# Mutating an antibody Fv against a cupin domain

The starting design is an antibody Fv modelled against a strand-rich surface of a cupin type-2 domain-containing protein from unclassified Candidatus Rokubacteria. All structures and binding effects here come from computation, with nothing measured.

Target: MHYRGGDLEVMVVEVAAERSLTDPMLQGQSSWHLVLEGQALFEVGGARWELLPDESLRLETATPYTIVNPSPTRLRVLSVVSGPRGVECEGGL

Starting design: VH: QVQLVQSGAEVKKPGSSVKVSCKASGGSFSSARVIISWVRQAPGQGLEWMGGIAVAYGTLNYAQKFQGRVTITADESTSTAYMELSSLRSEDTAVYYCARLNEYGVMAVWGQGTTVTVSS VL: DIQMTQSPSSVSTSVGDRVTITCRASQDIDDDLAWYQQKPGKAPKLLIYDADNLESGVPSRFSGSGSGTDFTLTISTLQPEDFATYYCQQYYDSPKTFGGGTKVDIK

Modelled complex:
């Protein structure tokens, strides 16, 4: 699932067993993440966070983060990214 | 480049236990992305996954066949993972490998293997 | 458990030949399939992940294809260093399981 509207992008991120994903985050962006199913480990710089279902983490700086699925079952995370996009606005092309 | 170095060969009696170590060099276990799997290979046979550990929070995943006999642990401070197999039988004679997963969940970096021989 | 059936179990072939190895999963595993090369006395080496992605540093004569239940590893022009045993492995579900292996020998 993936929604875009104004400066918001909302998606359900699925991470297969023992995989990880890294988001470089653009300048000025912030993000919010809610675990829907499974276990998520977040790595932000040197800090590590564990999120279980119904737990959330807000990232307020344009800092790269990695989501790791440490378990053998799928991970589903609702992610909201707000702020400017790296691709030029379509009208600005 | 991360390398995995395993402990040396062991000869064990039936009924005893063995603990194999797997030390990372050129890297550390502090990242949340560190996941170590254990795989064995009996003489002349194929590969068999035993289980693994996501080191950061100690999340374990054991193959059901080994549940109750295998204990996988890790020590971040020494960058070393361990696999202990108890109640050894002759069919546990094998080479035991550790491997580190890449971001796709695939065993990209392998230790050199540890030969465990179970005989009386 | 997901059973991985690999064929052939062995093949005798010559340098320069095209070699094709197949792997069949007992259920749909999407593309969560890896190929490894193992030489005697050595640890396995990752060749291909997610069915068709070549691992960094692996020669381009190796390629993978397939999805769902049927997968193929191809060596387009066999080299002397390619004589080894090859294993497929699924990582779709726990426990992770390997195929029985295919030994590629010099004829």
């Amino acid at each position: 699932m993936h929604y875009r509207g104004g400066d918001l992008e909302v998606m359900v991120v699925e991470v297969a067993a023992e995989r990880s994903l890294t988001d470089p985050m653009l300048q000025g962006q912030s993000s919010w993440h809610l675990v829907l199913e499974g276990q998520a480990l977040f790595e932000v710089g040197g800090a590590r966070w564990e999120l279980l279902p119904d737990e959330s983490l807000r990232l307020e700086t344009a800092t790269p983060y990695t989501i790791v699925n440490p378990s053998p079952t799928r991970l589903r995370v609702l992610s909201v990214v707000s702020g400017p996009r790296g691709v030029e606005c379509e009208g600005g092309l | 480049q991360v390398q995995l170095v395993q402990s040396g060969a062991e000869v064990k009696k039936p009924g005893s236990s063995v603990k194999v170590s797997c030390k990372a060099s050129g890297g550390s276990f502090s990242s949340a992305r560190v996941i170590i799997s254990w795989v064995r290979q009996a003489p002349g046979q194929g590969l068999e996954w035993m289980g693994g550990i996501a080191v950061a929070y100690g999340t374990l995943n054991y193959a059901q066949k080994f549940q109750g006999r295998v204990t996988i642990t890790a020590d971040e401070s020494t960058s070393t993972a361990y696999m202990e197999l108890s109640s050894l039988r002759s069919e546990d004679t094998a080479v035991y490998y550790c491997a580190r997963l890449n971001e796709y969940g695939v065993m990209a970096v392998w230790g050199q293997g540890t030969t465990v021989t179970v005989s009386s | 458990d997901i059973q991985m059936t690999q064929s052939p179990s062995s093949v005798s072939t010559s340098v320069g030949d095209r070699v094709t190895i197949t792997c069949r999963a007992s259920q749909d595993i999407d593309d969560d399939l890896a190929w490894y090369q193992q030489k005697p006395g050595k640890a396995p080496k990752l060749l291909i992940y997610d069915a068709d992605n070549l691992e960094s540093g692996v020669p381009s004569r190796f390629s993978g294809s397939g999805s769902g239940t049927d997968f193929t590893l191809t060596i387009s022009t066999l080299q002397p260093e390619d004589f080894a045993t090859y294993y497929c492995q699924q990582y779709y579900d726990s426990p992770k399981t390997f195929g029985g292996g295919t030994k590629v020998d010099i004829k």

Numbering is sequential along each chain. HC and LC mark the antibody's heavy- and light-chain residues, and unprefixed residues are the target's.

CDR-H1 lies against Glu43 and Arg48, with framework HC Glu76 adding a salt bridge to Arg48. CDR-H2 spans Leu41, Trp49, Glu50 and the Pro70–Pro72 loop. CDR-H3 runs along Glu18–Ser20, where LC Lys96 pairs with Glu18, and LC Asp32 and LC Asp50 with Arg19. Each candidate is compared with the baseline, the best design so far.

## 1. HC T59K

HC Thr59, in CDR-H2, hydrogen-bonds to Gln39 and rests against Pro70 and Ser71. What does lysine here do to affinity?

It sharply reduces predicted affinity, leaving no reliable pose. A flexible, charged chain may be unable to replace threonine's combination of hydrogen bonding and packing. The baseline stands.

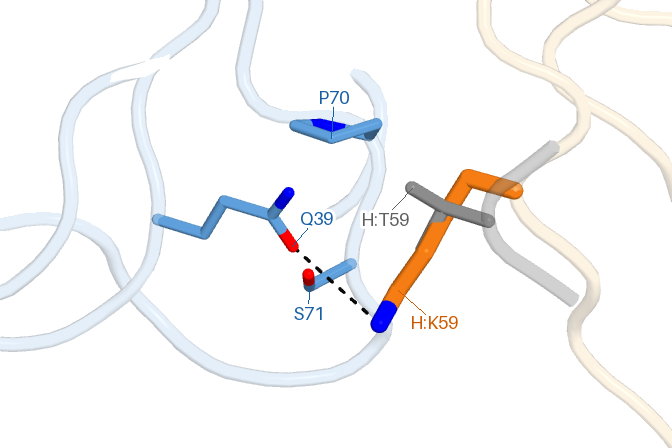
HC T59K beside Gln39, Pro70 and Ser71, with the old side chain gray, the new one orange and target residues blue. Here and below, any dashes link polar atoms that lie close in one sampled model; the text goes by what most predictions agree on, which may be fewer bonds.

## 2. HC N61V + LC D32Y

HC Asn61 in CDR-H2 touches Pro72, while LC Asp32 in CDR-L1 forms a salt bridge with Arg19. What happens to binding with valine and tyrosine in their places?

Predicted binding falls steeply, and the Fv cannot be placed with confidence. Removing a negative charge beside Arg19 is a plausible cause, though the valine may also contribute. Neither mutation is kept.

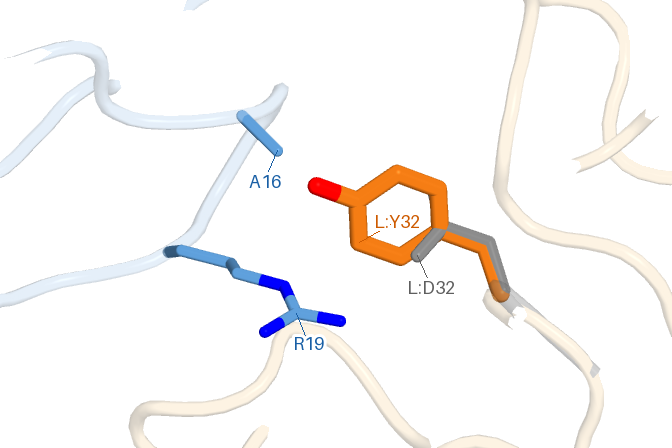
LC D32Y near Ala16 and Arg19, overlaid on the baseline pose.

## 3. HC A56T + HC Y104S

HC Ala56 in CDR-H2 sits against Arg48, and the backbone of HC Tyr104 in CDR-H3 hydrogen-bonds to Arg19. What is the binding verdict on this pair?

Unfavorable: expected binding is far weaker, with no dependable pose. Branched threonine could crowd Arg48, or replacing a ring with serine could loosen CDR-H3. The baseline remains.

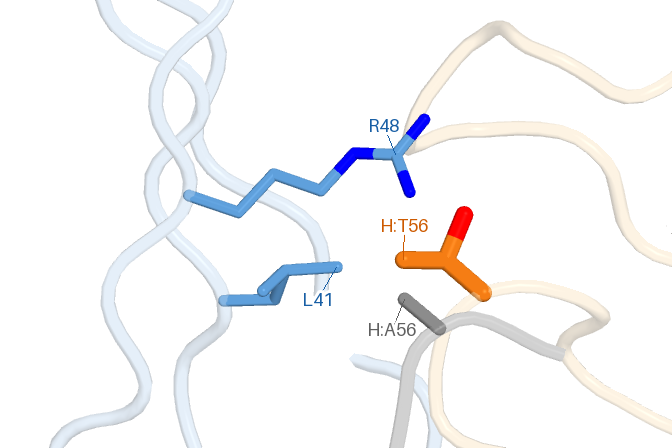
HC A56T with Leu41 and Arg48.

## 4. HC I35V

HC Ile35, in CDR-H1, lies against Glu18. How does shortening it to valine affect affinity?

Predicted affinity drops greatly, and no convincing pose emerges, so isoleucine stays. Valine is only one carbon smaller, which suggests that this contact depends on isoleucine's full reach.

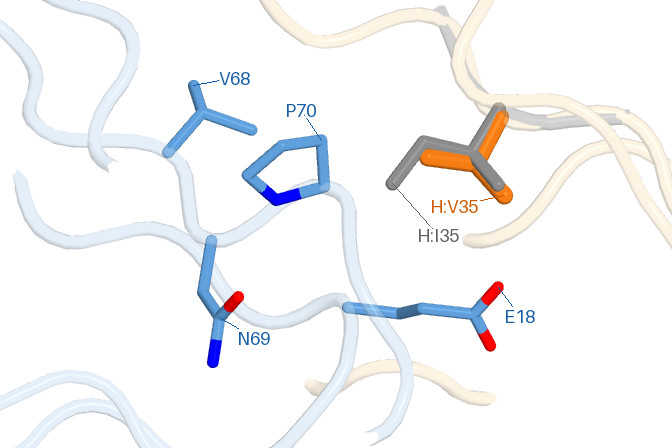
HC I35V near Glu18, Val68 and Pro70, overlaid on the baseline pose.

## 5. HC Y57F + HC Y104H

HC Tyr57 in CDR-H2 packs against Leu41, Trp49 and Glu50 and hydrogen-bonds to the Arg48 backbone. HC Tyr104 has its backbone bond to Arg19. What happens when they become phenylalanine and histidine?

Modelled binding increases, and this becomes the baseline. HC Phe57 gives up the hydrogen bond but keeps the packing and extends it to Arg48. HC His104 only grazes Arg19, while HC Asn61 gains a hydrogen bond to the Pro70 backbone. The ring at HC 57 seems to matter more than its hydroxyl, although neither mutation can be credited alone.

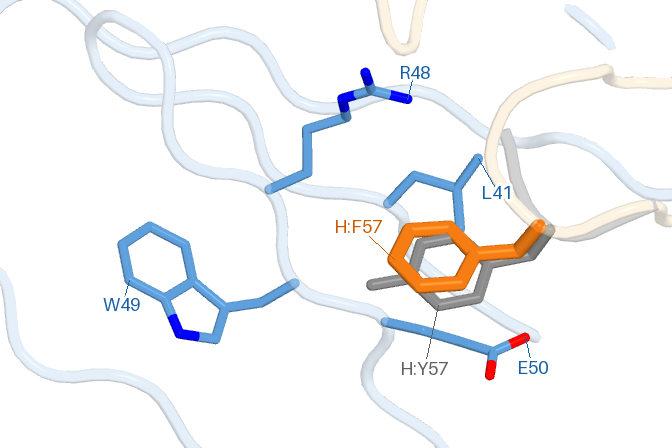
HC Y57F among Leu41, Arg48, Trp49 and Glu50.

## 6. HC T59I + HC L101G

HC Thr59 bonds to Gln39 and touches Pro70, and HC Leu101 in CDR-H3 leans on Glu18. What is the verdict on isoleucine and glycine here?

Much weaker predicted binding, without a trustworthy pose. Isoleucine has no hydroxyl for Gln39, and glycine removes a packing side chain while making the loop more flexible. Either could be responsible, and both are dropped.

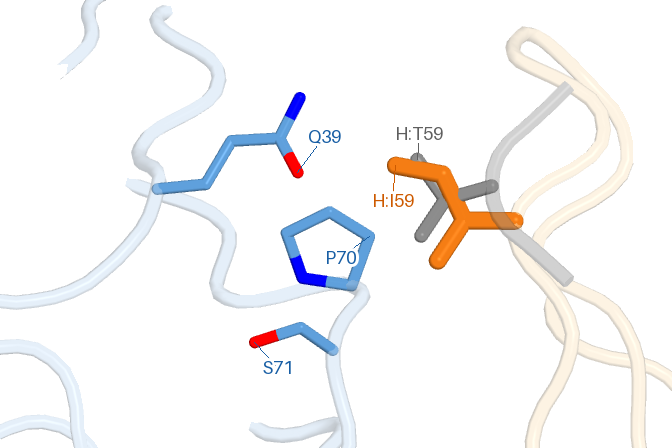
HC T59I with Gln39, Pro70 and Ser71.

## 7. HC G105N

HC Gly105, in CDR-H3, makes only glancing contact with Glu18 and Arg19. What does asparagine do to affinity?

It lowers computed affinity severely, and the pose becomes uncertain. There may be no room for a side chain, or the loop may need a backbone shape that glycine adopts most easily. Glycine stays.

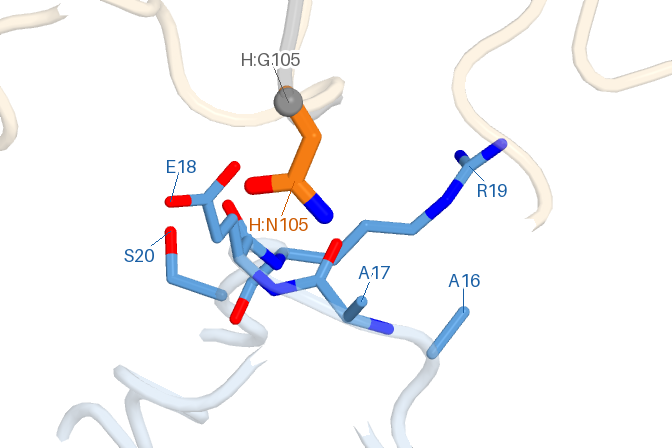
HC G105N near Glu18, Arg19 and Ser20, overlaid on the baseline pose.

## 8. HC I35V

HC Ile35 still contacts Glu18 in the baseline carrying HC Phe57 and HC His104. What happens to binding with valine in this setting?

Predicted binding again decreases sharply, with no reliable pose, and the mutation is discarded. The same result in two backgrounds strengthens the inference that the extra carbon supports the fit.

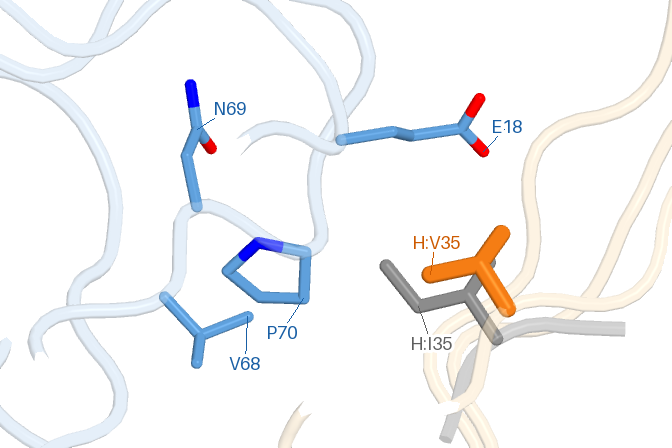
HC I35V with Glu18, Val68, Asn69 and Pro70.

## 9. HC A32L + HC E103Y

HC Ala32 in CDR-H1 nestles against Glu43 and bonds to it through its own backbone. HC Glu103 in CDR-H3 shares a backbone-to-backbone hydrogen bond with Ser20. What is the verdict on enlarging both?

Strongly unfavorable in the prediction, which finds no secure placement. Backbone bonds require close approach, so extra bulk at either site could push the partners apart. The baseline holds.

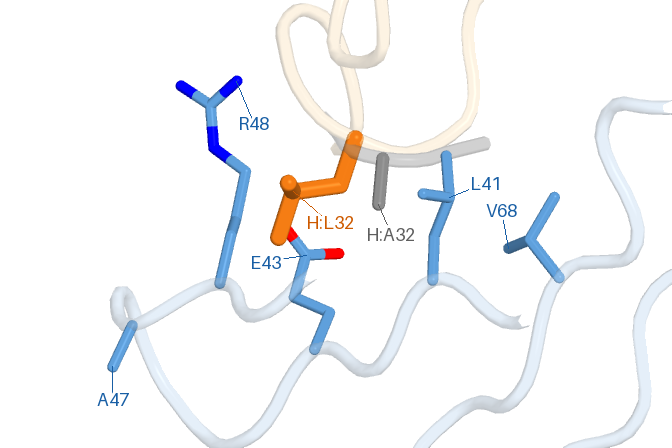
HC A32L near Leu41, Glu43 and Arg48, overlaid on the baseline pose.

## 10. HC S30R

HC Ser30, in CDR-H1, hydrogen-bonds to Arg48 through its backbone. What does arginine here do to affinity?

It raises predicted affinity, and HC Arg30 joins the baseline. The backbone bond persists, while the new positive charge sits close to that of Arg48. Like charges normally repel, so these contacts do not explain the gain.

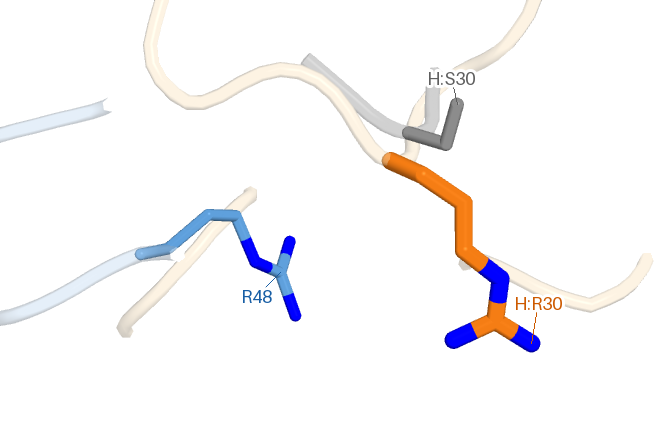
HC S30R beside Arg48.

## 11. HC I35N + LC S94H

HC Ile35 packs against Glu18, and LC Ser94 in CDR-L3 just brushes Pro72. What happens with asparagine and histidine in their places?

Expected binding decreases, so neither is kept. Both new residues hydrogen-bond to Glu18, and LC His94 also packs against Pro72. The added bonds may not repay the loss of isoleucine's packing and the cost of stripping water from polar groups, though the two mutations' effects cannot be separated.

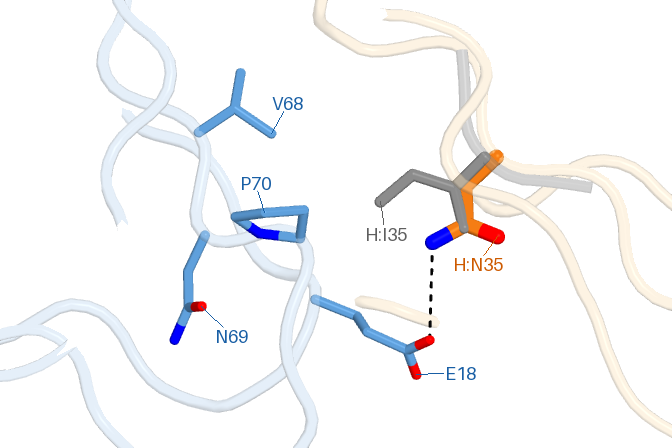
HC I35N with Glu18, Val68 and Pro70.

## 12. HC T59L + HC N61M

HC Thr59 bonds to Gln39 and lies against Gln39, Pro70 and Ser71, while HC Asn61 touches Pro72. What is the verdict on two hydrophobic replacements?

Far weaker modelled binding, with no credible pose. This stretch of CDR-H2 may need a hydrogen-bonding side chain, and the pair removes two. The baseline is unchanged.

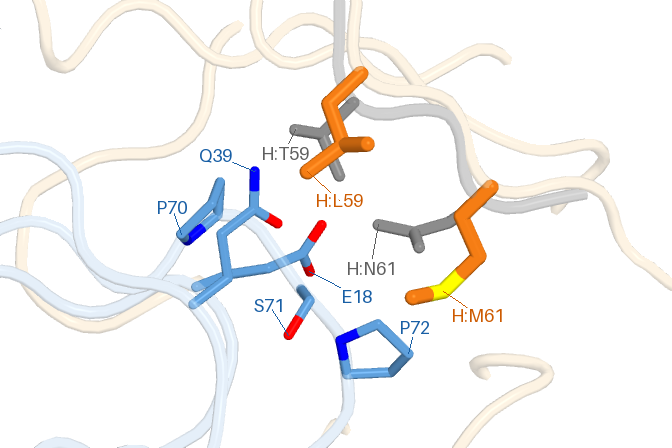
HC T59L + HC N61M near Gln39, Pro70 and Pro72, overlaid on the baseline pose.

## 13. HC T59Y + HC H104Y

HC Thr59 retains those contacts with Gln39, Pro70 and Ser71, and HC His104 scarcely reaches Arg19. What does tyrosine at both positions do to affinity?

Predicted affinity rises, and both mutations enter the baseline. HC Tyr59 trades the Gln39 hydrogen bond for one to Glu50 and packs against Gln39, Glu50 and Pro70. The restored HC Tyr104 makes little contact with Arg19. A broad ring tipped with a hydroxyl may offer what lysine, isoleucine and leucine could not at HC 59, but its contribution is not isolated.

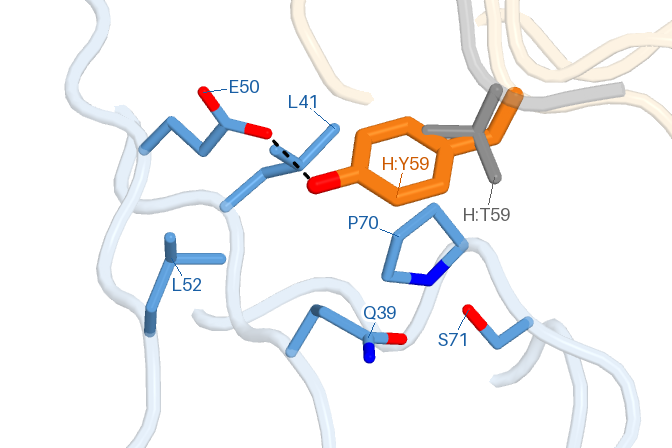
HC T59Y with Gln39, Glu50 and Pro70.

## 14. LC S94N

LC Ser94 lies at the edge of contact with Pro72. What happens to binding when it becomes asparagine?

Computed binding decreases, and serine stays. LC Asn94 packs against Pro72, and HC Asn61 and HC Tyr104 regain hydrogen bonds to Pro70 and Arg19. Leu41 gains contact with HC Tyr59 but loses it with HC Ala32. These shifts give no clear reason for the decline.

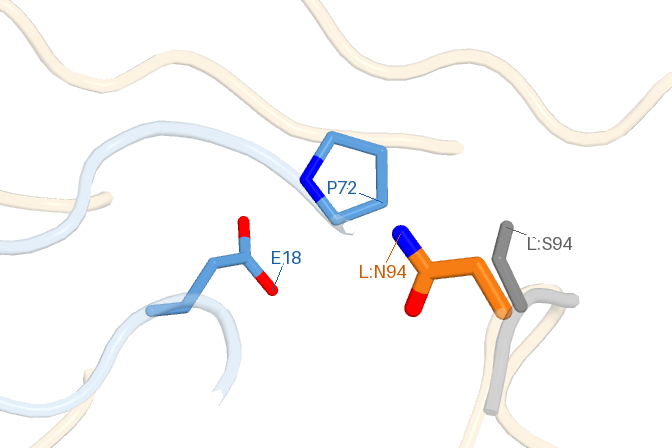
LC S94N with Glu18 and Pro72.

## 15. HC R30T

HC Arg30 bonds to Arg48 through its backbone. What is the verdict on threonine?

Unfavorable: predicted binding is far weaker, so arginine remains. The backbone bond survives, HC Asn61 gains bonds to Glu18 and the Pro70 backbone, and LC Ser94 settles against Pro72. However, HC Ala32 loses its packing with Arg48. Since serine also trails arginine, the long side chain may help position CDR-H1, although the contacts hardly account for so large a drop.

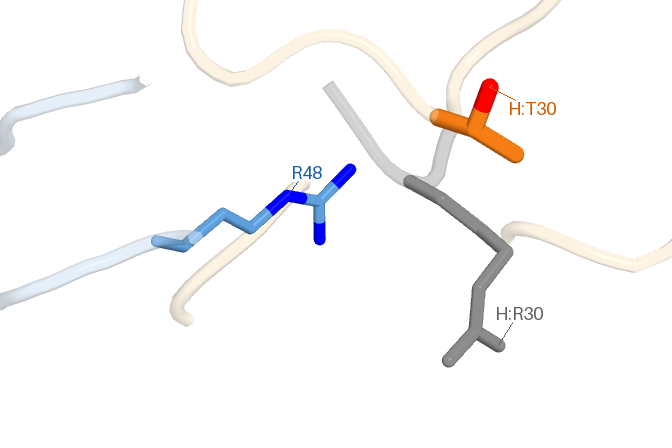
HC R30T beside Arg48.

## 16. HC A32I + HC N61E

HC Ala32 fits against Leu41, Glu43 and Arg48, with its backbone bonded to Glu43, and HC Asn61 touches Pro72. What do isoleucine and glutamate do to affinity?

They greatly reduce predicted affinity and leave no reliable pose. Isoleucine may overfill the space around alanine, as leucine may have done, or glutamate may be repelled by Glu18. Neither is carried forward.

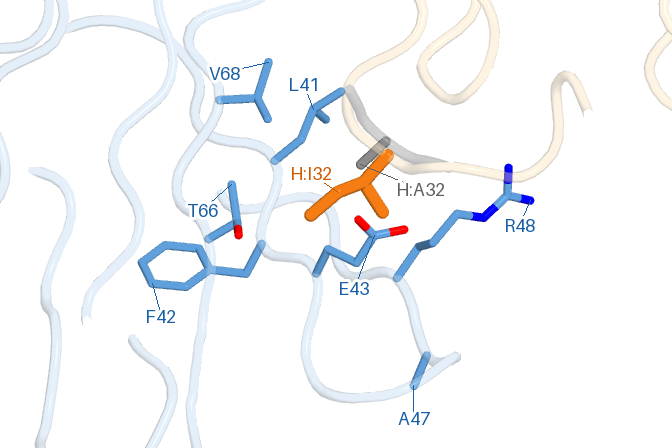
HC A32I near Leu41, Glu43 and Arg48, overlaid on the baseline pose.

## What this target wants

Candidate 13 is the best design, differing from the start by HC S30R + HC Y57F + HC T59Y. Its predicted binding is far better than the start's, with moderate confidence in the modelled interface.

Final design: VH: QVQLVQSGAEVKKPGSSVKVSCKASGGSFRSARVIISWVRQAPGQGLEWMGGIAVAFGYLNYAQKFQGRVTITADESTSTAYMELSSLRSEDTAVYYCARLNEYGVMAVWGQGTTVTVSS VL: DIQMTQSPSSVSTSVGDRVTITCRASQDIDDDLAWYQQKPGKAPKLLIYDADNLESGVPSRFSGSGSGTDFTLTISTLQPEDFATYYCQQYYDSPKTFGGGTKVDIK

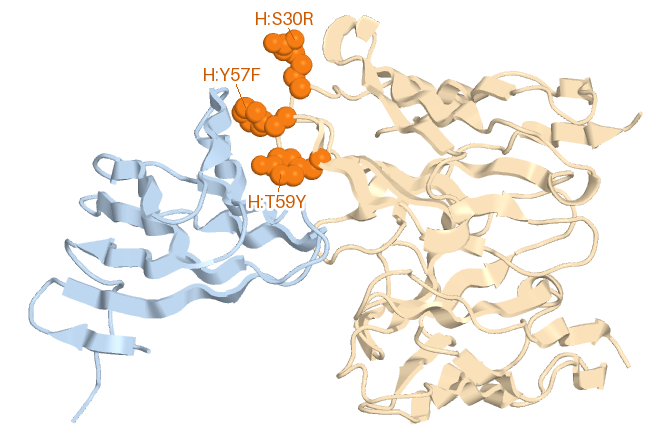
The final complex, with the target pale blue, the binder pale orange and side chains that differ from the start as orange spheres.

The predictions favor aromatic rings in CDR-H2: HC Phe57 across Leu41 and Arg48–Glu50, and HC Tyr59 against Gln39 and Pro70 with a hydrogen bond to Glu50. Around Glu43 and Arg48, they favor arginine at HC 30, for unclear reasons, and apparently small residues at HC 32 and HC 56. Near Glu18, they favor isoleucine at HC 35 and glycine at HC 105.

The best model also retains HC Leu101 against Glu18, HC Asn61 against Pro72 and the backbone bond from HC Glu103 to Ser20. Its charges complement the target's: HC Arg33 meets Glu43, HC Glu76 meets Arg48, LC Lys96 meets Glu18, and LC Asp32 and LC Asp50 meet Arg19. None of these is tested alone.

Single mutations argue against HC Thr30, HC Val35, HC Lys59, HC Asn105 and LC Asn94. Paired mutations warn, less firmly, against bulk at HC 32, aliphatic residues at HC 59 and replacing HC Asn61. Extra contacts alone do not ensure stronger predicted binding.